# Designing a minibinder against a putative pre-16S rRNA nuclease

The target is a putative pre-16S rRNA nuclease from a Planctomycetota bacterium.

Target sequence: MKGRVLGIDYGDKRIGLALTDPMRIIASPFRVIHRTELEADLDVLAEIIREEDVVELVMGEPRNTDGTVGPMVERVRRFAAKLVERCPLPLHWVDETYTSLEADQLLRQAHKDWRKRKAKIDMVAAQVILRSFLENS

Starting design, an 80-residue minibinder: QEELIKLLDEGIEELQKFLDEVKKSGDKEIVDRLVKYFEKMYTYLALEQDDDDDEFKEKFEIFKELFTELLKFRRELRKQ

This is the structural model for those sequences.
């Protein structure tokens, strides 16, 4: 029995989300959370996890293009630790060094209006993260 | 609106045709190319999904089911 996986693209202002189907065949863009405060953000995620019957988590680990770990990774890992504490599910990491570039390329072919692209890029980035996880599993 | 429905109709027809062809041939390289192409179309359509348009919603689900079948087929080929 599989179950839905939630893909998470963490950012300082927004969190992009993507979901799989229960059989983990297809990854779909899902939602963008506009961040407010840590506990409120965690509340929103916990509710989504419950409502969508999520059983596993995947997060992107942003590394510098040279493979080194930057300050953003520390913030992402701290958020992930709090999320798992709140929602004790397996959490997997995917290297997202080039995920935003790939997401932007997908969006440029789909949307020519840059305002629509900016609003949607975070959930497409989460979709790319989730697709990478599914392809390497 | 009218343009999105036309894209859906064309996408469904193309995806069904290519899915039938690759199931016969089993060509892994062609399947990978098709997945990349139809993922772009799926992402565009998923972002444009309009819950208030019953025709769009119905056809998008058909497209999604076909794309899911292509992905399942690729998964089976990779087991070999």
């Amino acid at each position: 029995m599989k179950g839905r996986v939630l893909g998470i693209d963490y950012g300082d202002k927004r969190i992009g989300l993507a979901l799989t189907d229960p059989m983990r065949i297809i990854a779909s863009p899902f939602r963008v959370i506009h961040r407010t405060e840590l506990e409120a953000d965690l509340d929103v995620l916990a509710e989504i996890i419950r409502e969508e019957d999520v059983v596993e988590l995947v997060m992107g680990e942003p590394r510098n293009t040279d493979g080194t770990v930057g300050p953003m990774v520390e913030r992402v890992r701290r958020f992930a630790a709090k999320l798992v504490e709140r929602c004790p599910l397996p959490l997997h990491w995917v290297d997202e060094t080039y995920t935003s570039l790939e997401a932007d390329q997908l969006l440029r072919q789909a949307h020519k209006d840059w305002r629509k692209r900016k609003a949607k890029i975070d959930m497409v980035a989460a979709q790319v993260i989730l697709r990478s996880f599914l392809e390497n599993s | 609106q009218e343009e999105l429905i036309k894209l859906l109709d064309e996408g469904i027809e193309e995806l069904q045709k290519f899915l039938d062809e690759v199931k016969k041939s089993g060509d892994k390289e062609i399947v990978d190319r098709l997945v990349k192409y139809f993922e772009k179309m799926y992402t565009y359509l998923a972002l444009e999904q309009d819950d208030d348009d019953d025709e769009f919603k119905e056809k998008f689900e058909i497209f999604k089911e076909l794309f899911t079948e292509l992905l399942k087929f690729r998964r089976e080929l990779r087991k070999q």

All the structures and binding outcomes described here were computed by a model; none was measured in a laboratory.

## E39D/L47E

Gain, loss or no change from E39D/L47E, both on the binder's second helix? Loss, and the model predicts a large one. In the starting design, Glu39 forms a salt bridge with the target's Arg131. Leu47 sits against the target's Pro29, Lys120, Met123 and Val124, and its backbone hydrogen-bonds to Lys120. With both replacements the modelled complex has no dependable arrangement, so no new contacts can be read. A likely reason is that Glu47 puts a charge where a greasy side chain was buried, though E39D may contribute. The starting design remains the current lead.

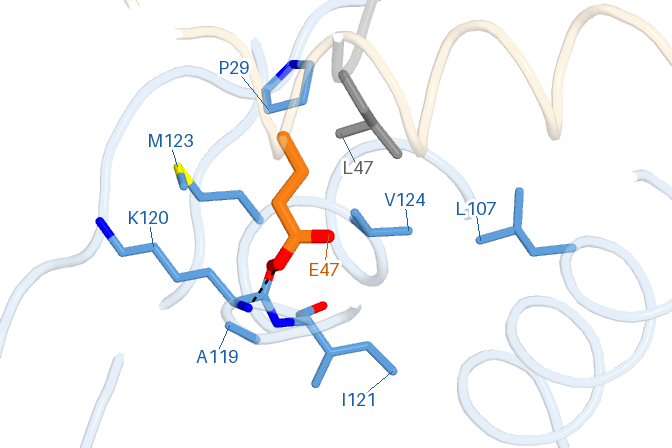
Close-up of L47E, with the old side chain in gray, the new one in orange and target residues including Pro29, Lys120, Met123 and Val124 in blue. Only one of the repeated predictions is pictured each time, with dashes for its possible hydrogen bonds; the discussion ignores those that don't recur across predictions.

## Y42S/R78N

I need a binder at least as good as the current lead. Does the Y42S/R78N variant clear that bar? No, it is predicted to fall far short. Tyr42, on the second helix, lies against the target's Ile26 and Ser28 and hydrogen-bonds to Ser28. Arg78, near the end of the third helix, makes only marginal contact with the target's Glu135. The variant's modelled placement is too uncertain to show what replaces these contacts. Serine keeps a hydroxyl but loses the aromatic ring, which probably matters more than the change at Arg78. The lead is unchanged.

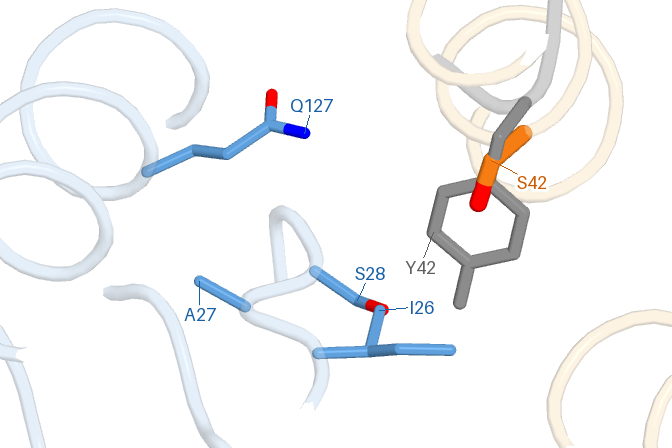
Close-up of Y42S, with the target's Ile26, Ala27, Ser28 and Gln127.

## Y44R

Hey, Y44R: good idea or bad idea for binding? Good idea; predicted affinity rises. Residue 44 is on the second helix, where Tyr44 rests against the target's Ala110. Arg44 rests against the same alanine, and no other contact is seen to change. The contacts therefore don't explain the gain. What the result does show is that an aromatic ring isn't needed here, and that a long, charged side chain is accepted. Y44R is carried forward as the current lead.

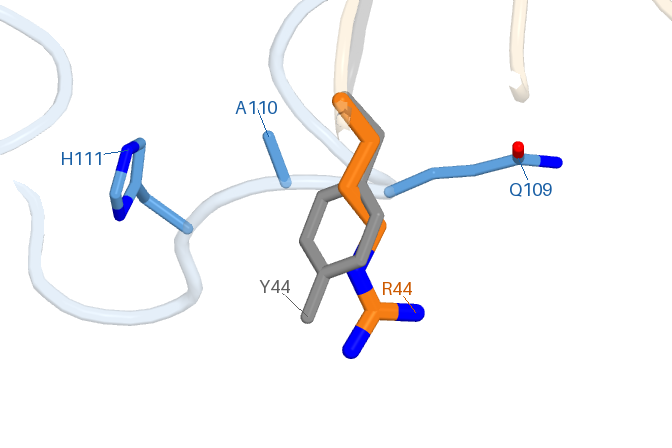
Close-up of Y44R, with the target's Gln109, Ala110 and His111.

## Y42A

Explain what Y42A does to the binding of the binder. It is predicted to impair binding severely. The lead's Tyr42 still covers the target's Ile26 and Ser28 and hydrogen-bonds to Ser28. Alanine has neither the ring nor the hydroxyl, and the model can no longer place the binder reliably on the target. This time Tyr42 is the only residue replaced, so the loss belongs to this position. The inference is that Tyr42 supplies bulk, polarity or both, and that alanine can supply neither. The Y44R design stays in the lead.

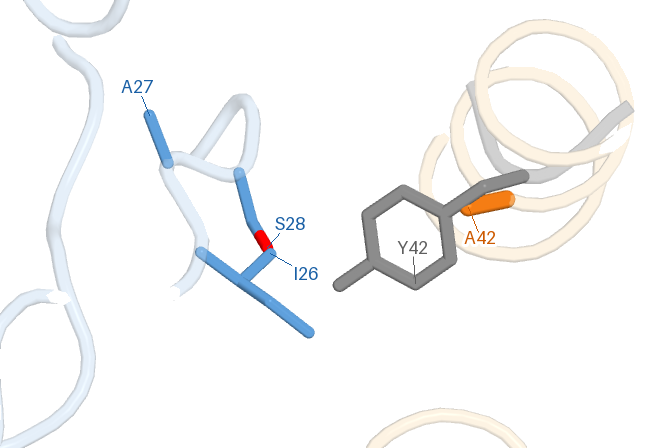
Close-up of Y42A, with the target's Ile26, Ala27 and Ser28.

## E48W

Would ordering E48W give me a better binder than I have now? No, a much worse binder, according to the prediction. Glu48, toward the end of the second helix, touches the target's His111. Trp48 touches His111 and Arg117, so the local contact actually grows. The damage shows elsewhere: binder Arg74 loses its salt bridge with the target's Glu135, Lys40 loses its contact with Gln109, and Glu39 now sits near Glu135, a like charge. Perhaps the bulky tryptophan shifts the binder at the expense of its other contacts. The lead doesn't change.

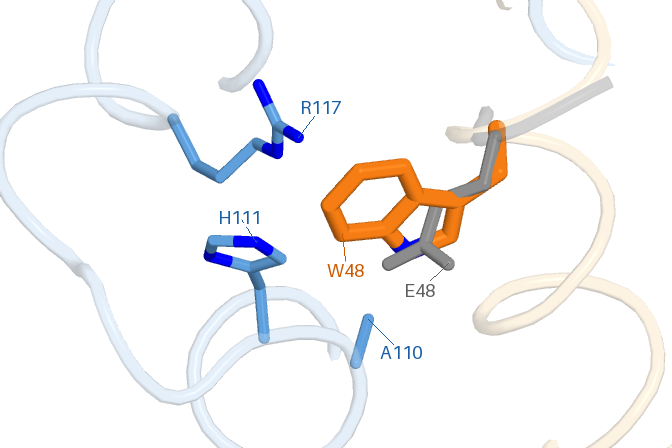
Close-up of E48W, with the target's Ala110, His111 and Arg117.

## T43H/F67I

Gain, loss or no change from T43H/F67I? Loss, again predicted to be large. Thr43, on the second helix, hydrogen-bonds to the target's Gln127. Phe67, on the third, lies against Ile26. The model finds no reliable pose for the variant, so the fate of either contact is unknown. Histidine is bulkier than threonine, and isoleucine lacks phenylalanine's ring; either difference could be to blame, and this pair can't separate them. The current lead is kept.

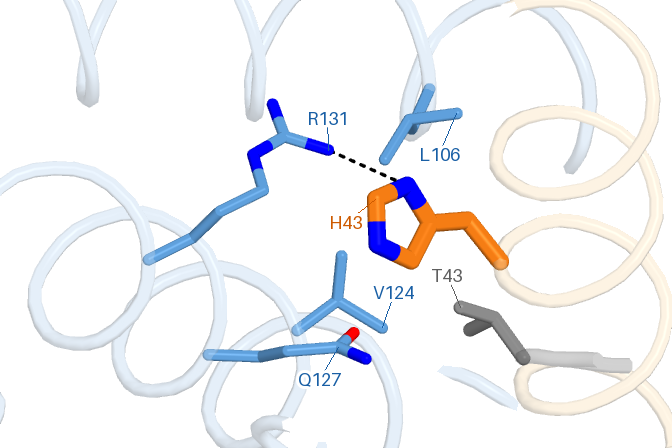
Close-up of T43H, with the target's Leu106, Val124, Gln127 and Arg131.

## A46E/L71M

I need a binder at least as good as the current lead. Does the A46E/L71M variant clear that bar? No, the model puts it far below. Ala46, on the second helix, contacts the target's Pro29, and Glu46 still does. Leu71, on the third helix, covers Ile25 and Ile26, while Met71 keeps only Ile25. Binder Lys64 also loses its contact with Ile26. A charged side chain against a proline is a poor match, and the cover over Ile26 is thinner; both may contribute. The lead stands.

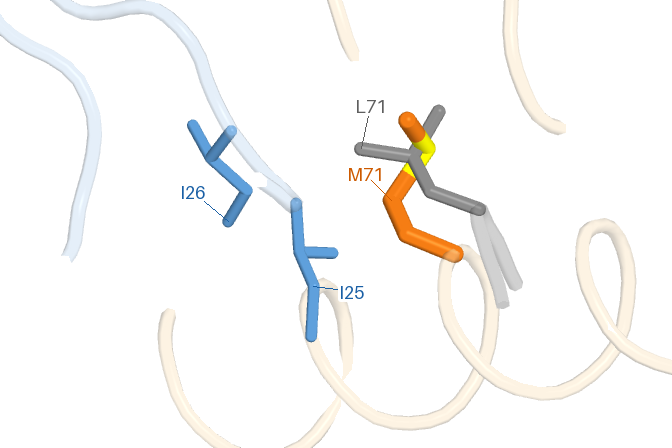
Close-up of L71M, with the target's Ile25 and Ile26.

## K40V/T68A

Hey, K40V/T68A: good idea or bad idea for binding? Good idea; binding is predicted to improve. Lys40, on the second helix, touches only the target's Gln109. Val40 reaches Leu106, Gln109 and Ala110. On the third helix, Thr68 contacts Ile25, and Ala68 contacts both Ile25 and Ile26. Thr43 gains Ala110, while Lys64 loses Ile26. Both replacements make the binder less polar beside hydrophobic target residues, which plausibly helps, but the credit can't be divided between them. Both are carried forward in the new lead.

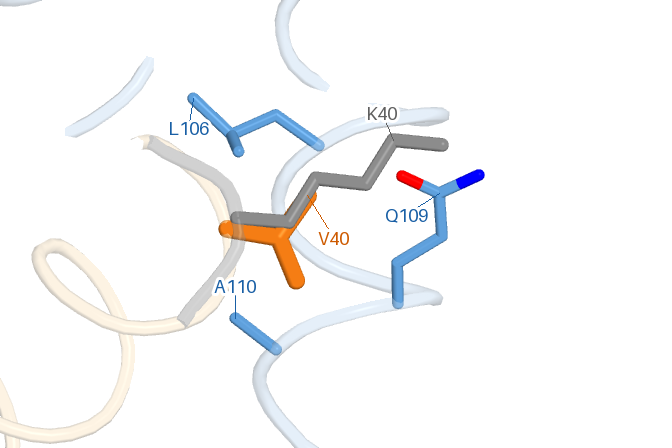
Close-up of K40V, with the target's Leu106, Gln109 and Ala110.

## E39Y/K72L

Explain what E39Y/K72L does to the binding of the binder. It is expected to enhance binding. On the second helix, Glu39 contacts the target's Leu106 and forms a salt bridge with Arg131. Tyr39 gives up that bridge, yet still lies against Arg131 and hydrogen-bonds to the backbone of Ala27. On the third helix, residue 72 touches Ile25 both before and after. Leucine is a more natural partner than lysine for an isoleucine, so it may share the credit. A few contacts from Val40, Thr43 and Leu47 disappear without cancelling the gain. This variant becomes the current lead.

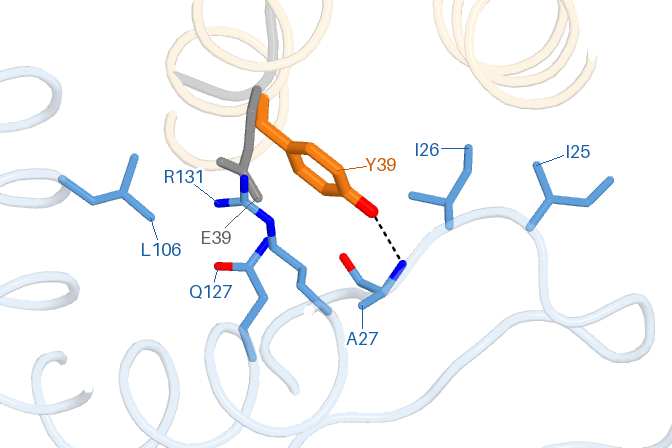
Close-up of E39Y, with the target's Ile25, Ile26, Ala27, Leu106, Gln127 and Arg131.

## L7E/F67L

Would ordering L7E/F67L give me a better binder than I have now? No, a worse binder by prediction, though not drastically so. Residue 7, on the first helix, has no steady contact with the target in either form. On the third helix, Phe67 and Leu67 both touch the target's Ile26. Thr43 and Leu47 gain contacts with Gln127 and Val124, while Ala68 loses Ile25. Leucine offers a smaller, non-aromatic surface to Ile26, a possible cause, but L7E could also matter through the binder's own fold. The lead is retained.

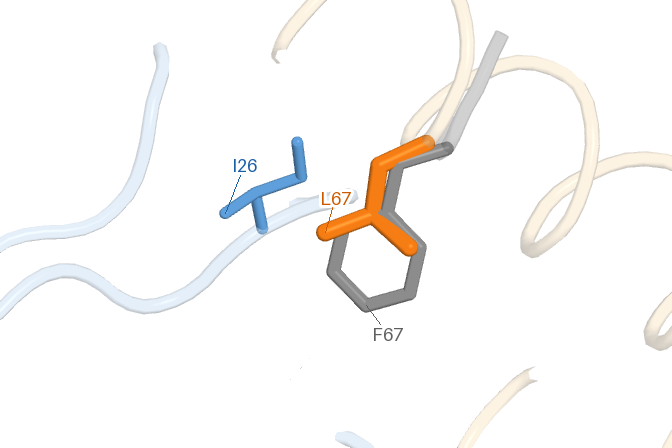
Close-up of F67L, with the target's Ile26.

## Y42L/L71I

Gain, loss or no change from Y42L/L71I? Loss, and a large one in the model. The lead's Tyr42 covers the target's Ile26 and Ser28 and hydrogen-bonds to Ser28. Leu42 makes only weak contact with that area, and the hydrogen bond is gone. Ile71 keeps Ile25 but loses Ile26. New contacts from Val40, Thr43 and Leu47 don't make up the difference. Leucine is greasy but has no hydroxyl to offer Ser28, a plausible reason, though L71I may add to the harm. The lead holds.

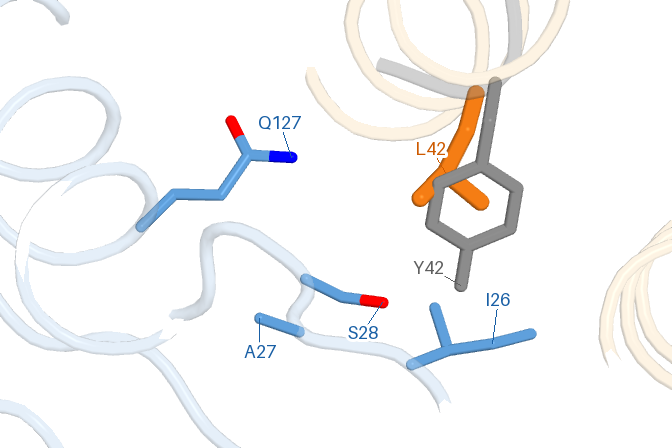
Close-up of Y42L, with the target's Ile26, Ala27, Ser28 and Gln127.

## K36D/Y42L/F67L

I need a binder at least as good as the current lead. Does the K36D/Y42L/F67L variant clear that bar? No, it is predicted to land far beneath it. Residue 36, early in the second helix, has no steady target contact as lysine or as aspartate. Leu42 again touches its surroundings only weakly and lacks the hydrogen bond to the target's Ser28. Leu67 keeps Ile26, but Leu71 loses it. The missing tyrosine is the most visible deficit, though three replacements together can't prove it. The lead is untouched.

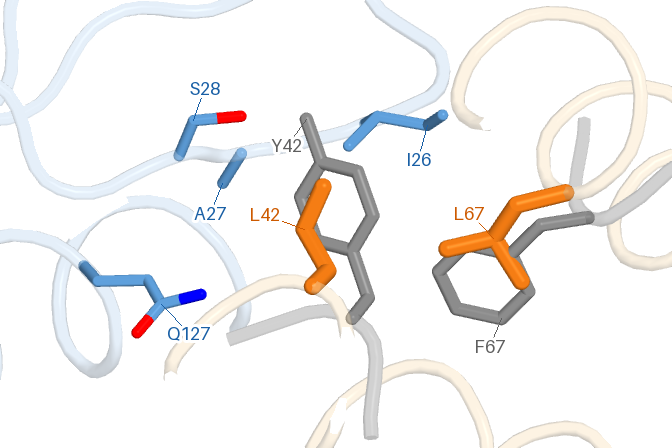
Close-up of Y42L and F67L, with the target's Ile26, Ala27, Ser28 and Gln127.

## Y42L

Hey, Y42L: good idea or bad idea for binding? Bad idea; predicted binding drops sharply. Here the replacement stands alone. Leu42 does lie against the target's Ile26, but the contact with Ser28 and the hydrogen bond to it are lost. Val40, Thr43 and Leu47 pick up contacts with Ala110 and Val124, to no avail. So Y42L is enough by itself for a large predicted loss. Serine, with a hydroxyl but no ring, and leucine, with bulk but no hydroxyl, both fail, which suggests that tyrosine's combination is what counts. The lead remains.

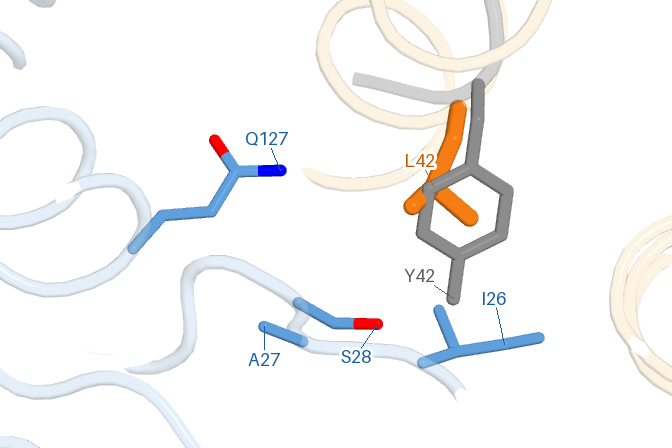
Close-up of Y42L on its own, with the target's Ile26, Ala27, Ser28 and Gln127.

## A46V/Q49G/K64H

Explain what A46V/Q49G/K64H does to the binding of the binder. It leaves predicted binding about unchanged. Val46 touches the target's Pro29 just as Ala46 does. Residue 49, in the loop after the second helix, has no steady target contact in either form. On the third helix, His64 lies more firmly against Ile26 than Lys64, which only grazes it. That extra contact brings no visible benefit, or is offset by something the contacts don't show. With no improvement, the lead is not replaced.

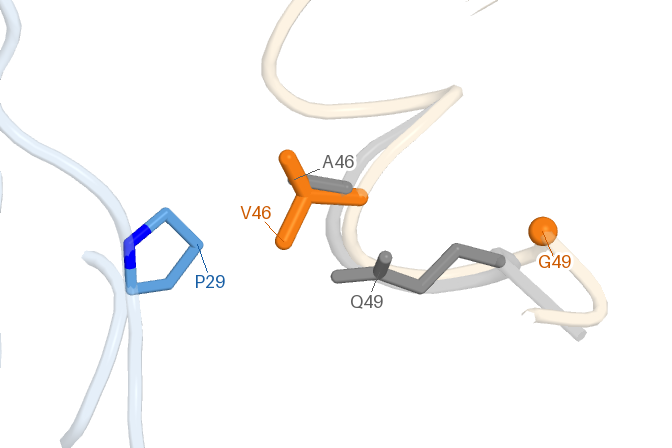
Close-up of A46V and Q49G, with the target's Pro29.

## F67N/A68E

Would ordering F67N/A68E give me a better binder than I have now? No, a far worse binder, the model predicts. Both residues are on the third helix. Phe67 lies against the target's Ile26, which Asn67 hardly reaches. Glu68 still touches Ile25 and Ile26, as Ala68 does, but brings its negative charge near the target's Asp21. Losing a hydrophobic side chain and adding a repulsion both plausibly hurt, in proportions that this pair can't reveal. The lead stays put.

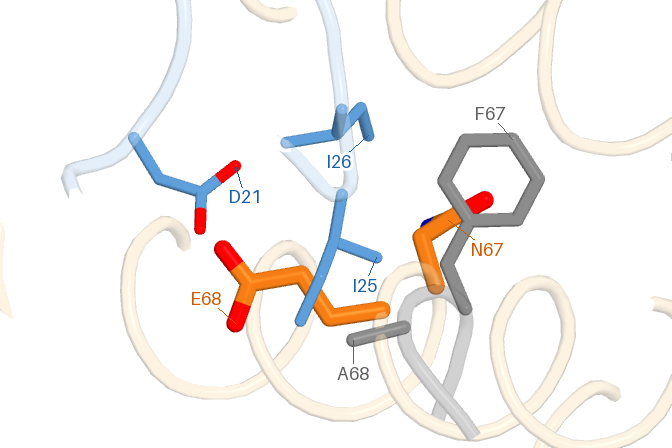
Close-up of F67N and A68E, with the target's Asp21, Ile25 and Ile26.

## Y39V

Gain, loss or no change from Y39V? No real change is predicted. Tyr39 hydrogen-bonds to the backbone of the target's Ala27 and lies against Arg131. Val39 can't make that bond, but it keeps Arg131 and adds Leu106, while Leu47 gains Val124. The added hydrophobic contact may compensate for the lost hydrogen bond. The lead keeps its Tyr39.

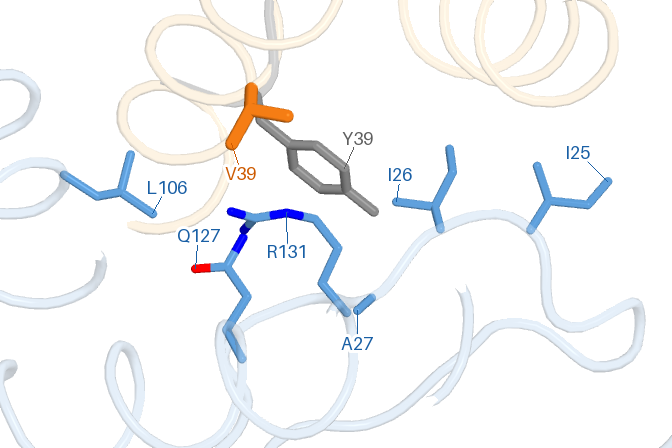
Close-up of Y39V, with the target's Ile25, Ile26, Ala27, Leu106, Gln127 and Arg131.

## K36D/A46V/E58R

I need a binder at least as good as the current lead. Does the K36D/A46V/E58R variant clear that bar? Yes, and it is predicted to surpass it. Lys36 had no steady target contact; Asp36 forms a salt bridge with the target's Arg131. Val46 keeps Pro29, and residue 58, on the third helix, has no steady contact before or after. Thr43 and Leu47 gain Trp114, while Arg44 loses Ala110 and Glu48 loses His111. The new pairing of opposite charges is the clearest candidate for the gain, but the three replacements are untested apart. All three are carried forward.

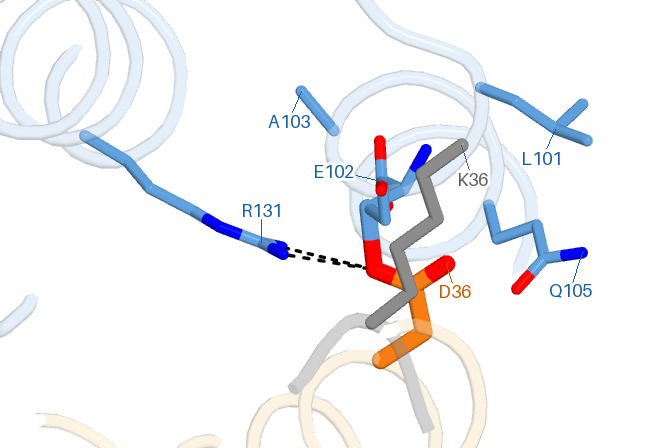
Close-up of K36D, with the target's Leu101, Glu102, Ala103, Gln105 and Arg131.

## The final design

This last variant is the overall best, predicted to bind far better than the starting design. It combines K36D, E39Y, K40V, Y44R, A46V, E58R, T68A and K72L.

Final design: QEELIKLLDEGIEELQKFLDEVKKSGDKEIVDRLVDYFYVMYTRLVLEQDDDDDEFKRKFEIFKELFAELLLFRRELRKQ

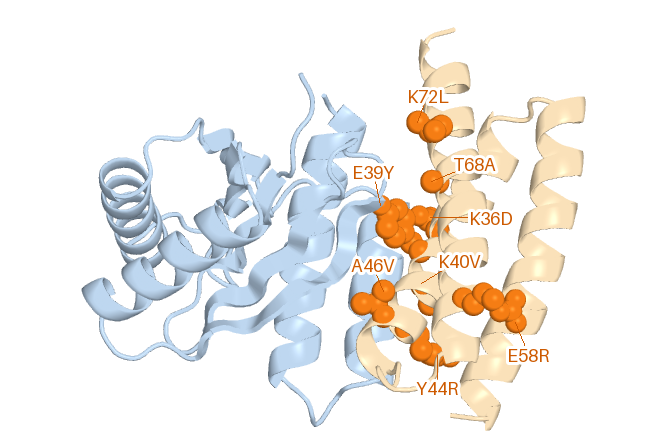
The whole final complex, with the target in pale blue, the binder in pale orange and the side chains that differ from the start as orange spheres.

## What this target wants from a binder

The predictions favor a second helix that carries most of the interface and a third that covers Ile25 and Ile26 of the target.

Position 42 gives the firmest lesson: keep tyrosine. Alanine and leucine each bring a large predicted loss on their own, and serine does so alongside another replacement. Position 47 appears to want leucine among Pro29, Lys120 and Met123, and position 43 threonine beside Gln127, but each was altered only in company. Position 46 suits a small hydrophobic side chain, alanine or valine, against Pro29.

Near Arg131, aspartate at 36 offers a salt bridge, while 39 accepts tyrosine or valine about equally. Valine at 40 suits Leu106, and arginine at 44 is favored for reasons the contacts leave open. At 48, keep glutamate; tryptophan alone is predicted to cost a great deal.

On the third helix, phenylalanine at 67 and leucine at 71 look worth keeping, as every variant that changed either one scored worse, though always with other replacements. Alanine at 68 and leucine at 72 fit the hydrophobic surface around Ile25. Arg74 pairs with Glu135, and Arg75 hydrogen-bonds to the backbone of Arg24; neither was varied.

What to avoid, then, is trimming Tyr42, placing acids against Pro29 or near Asp21, and judging a replacement by its local contacts alone.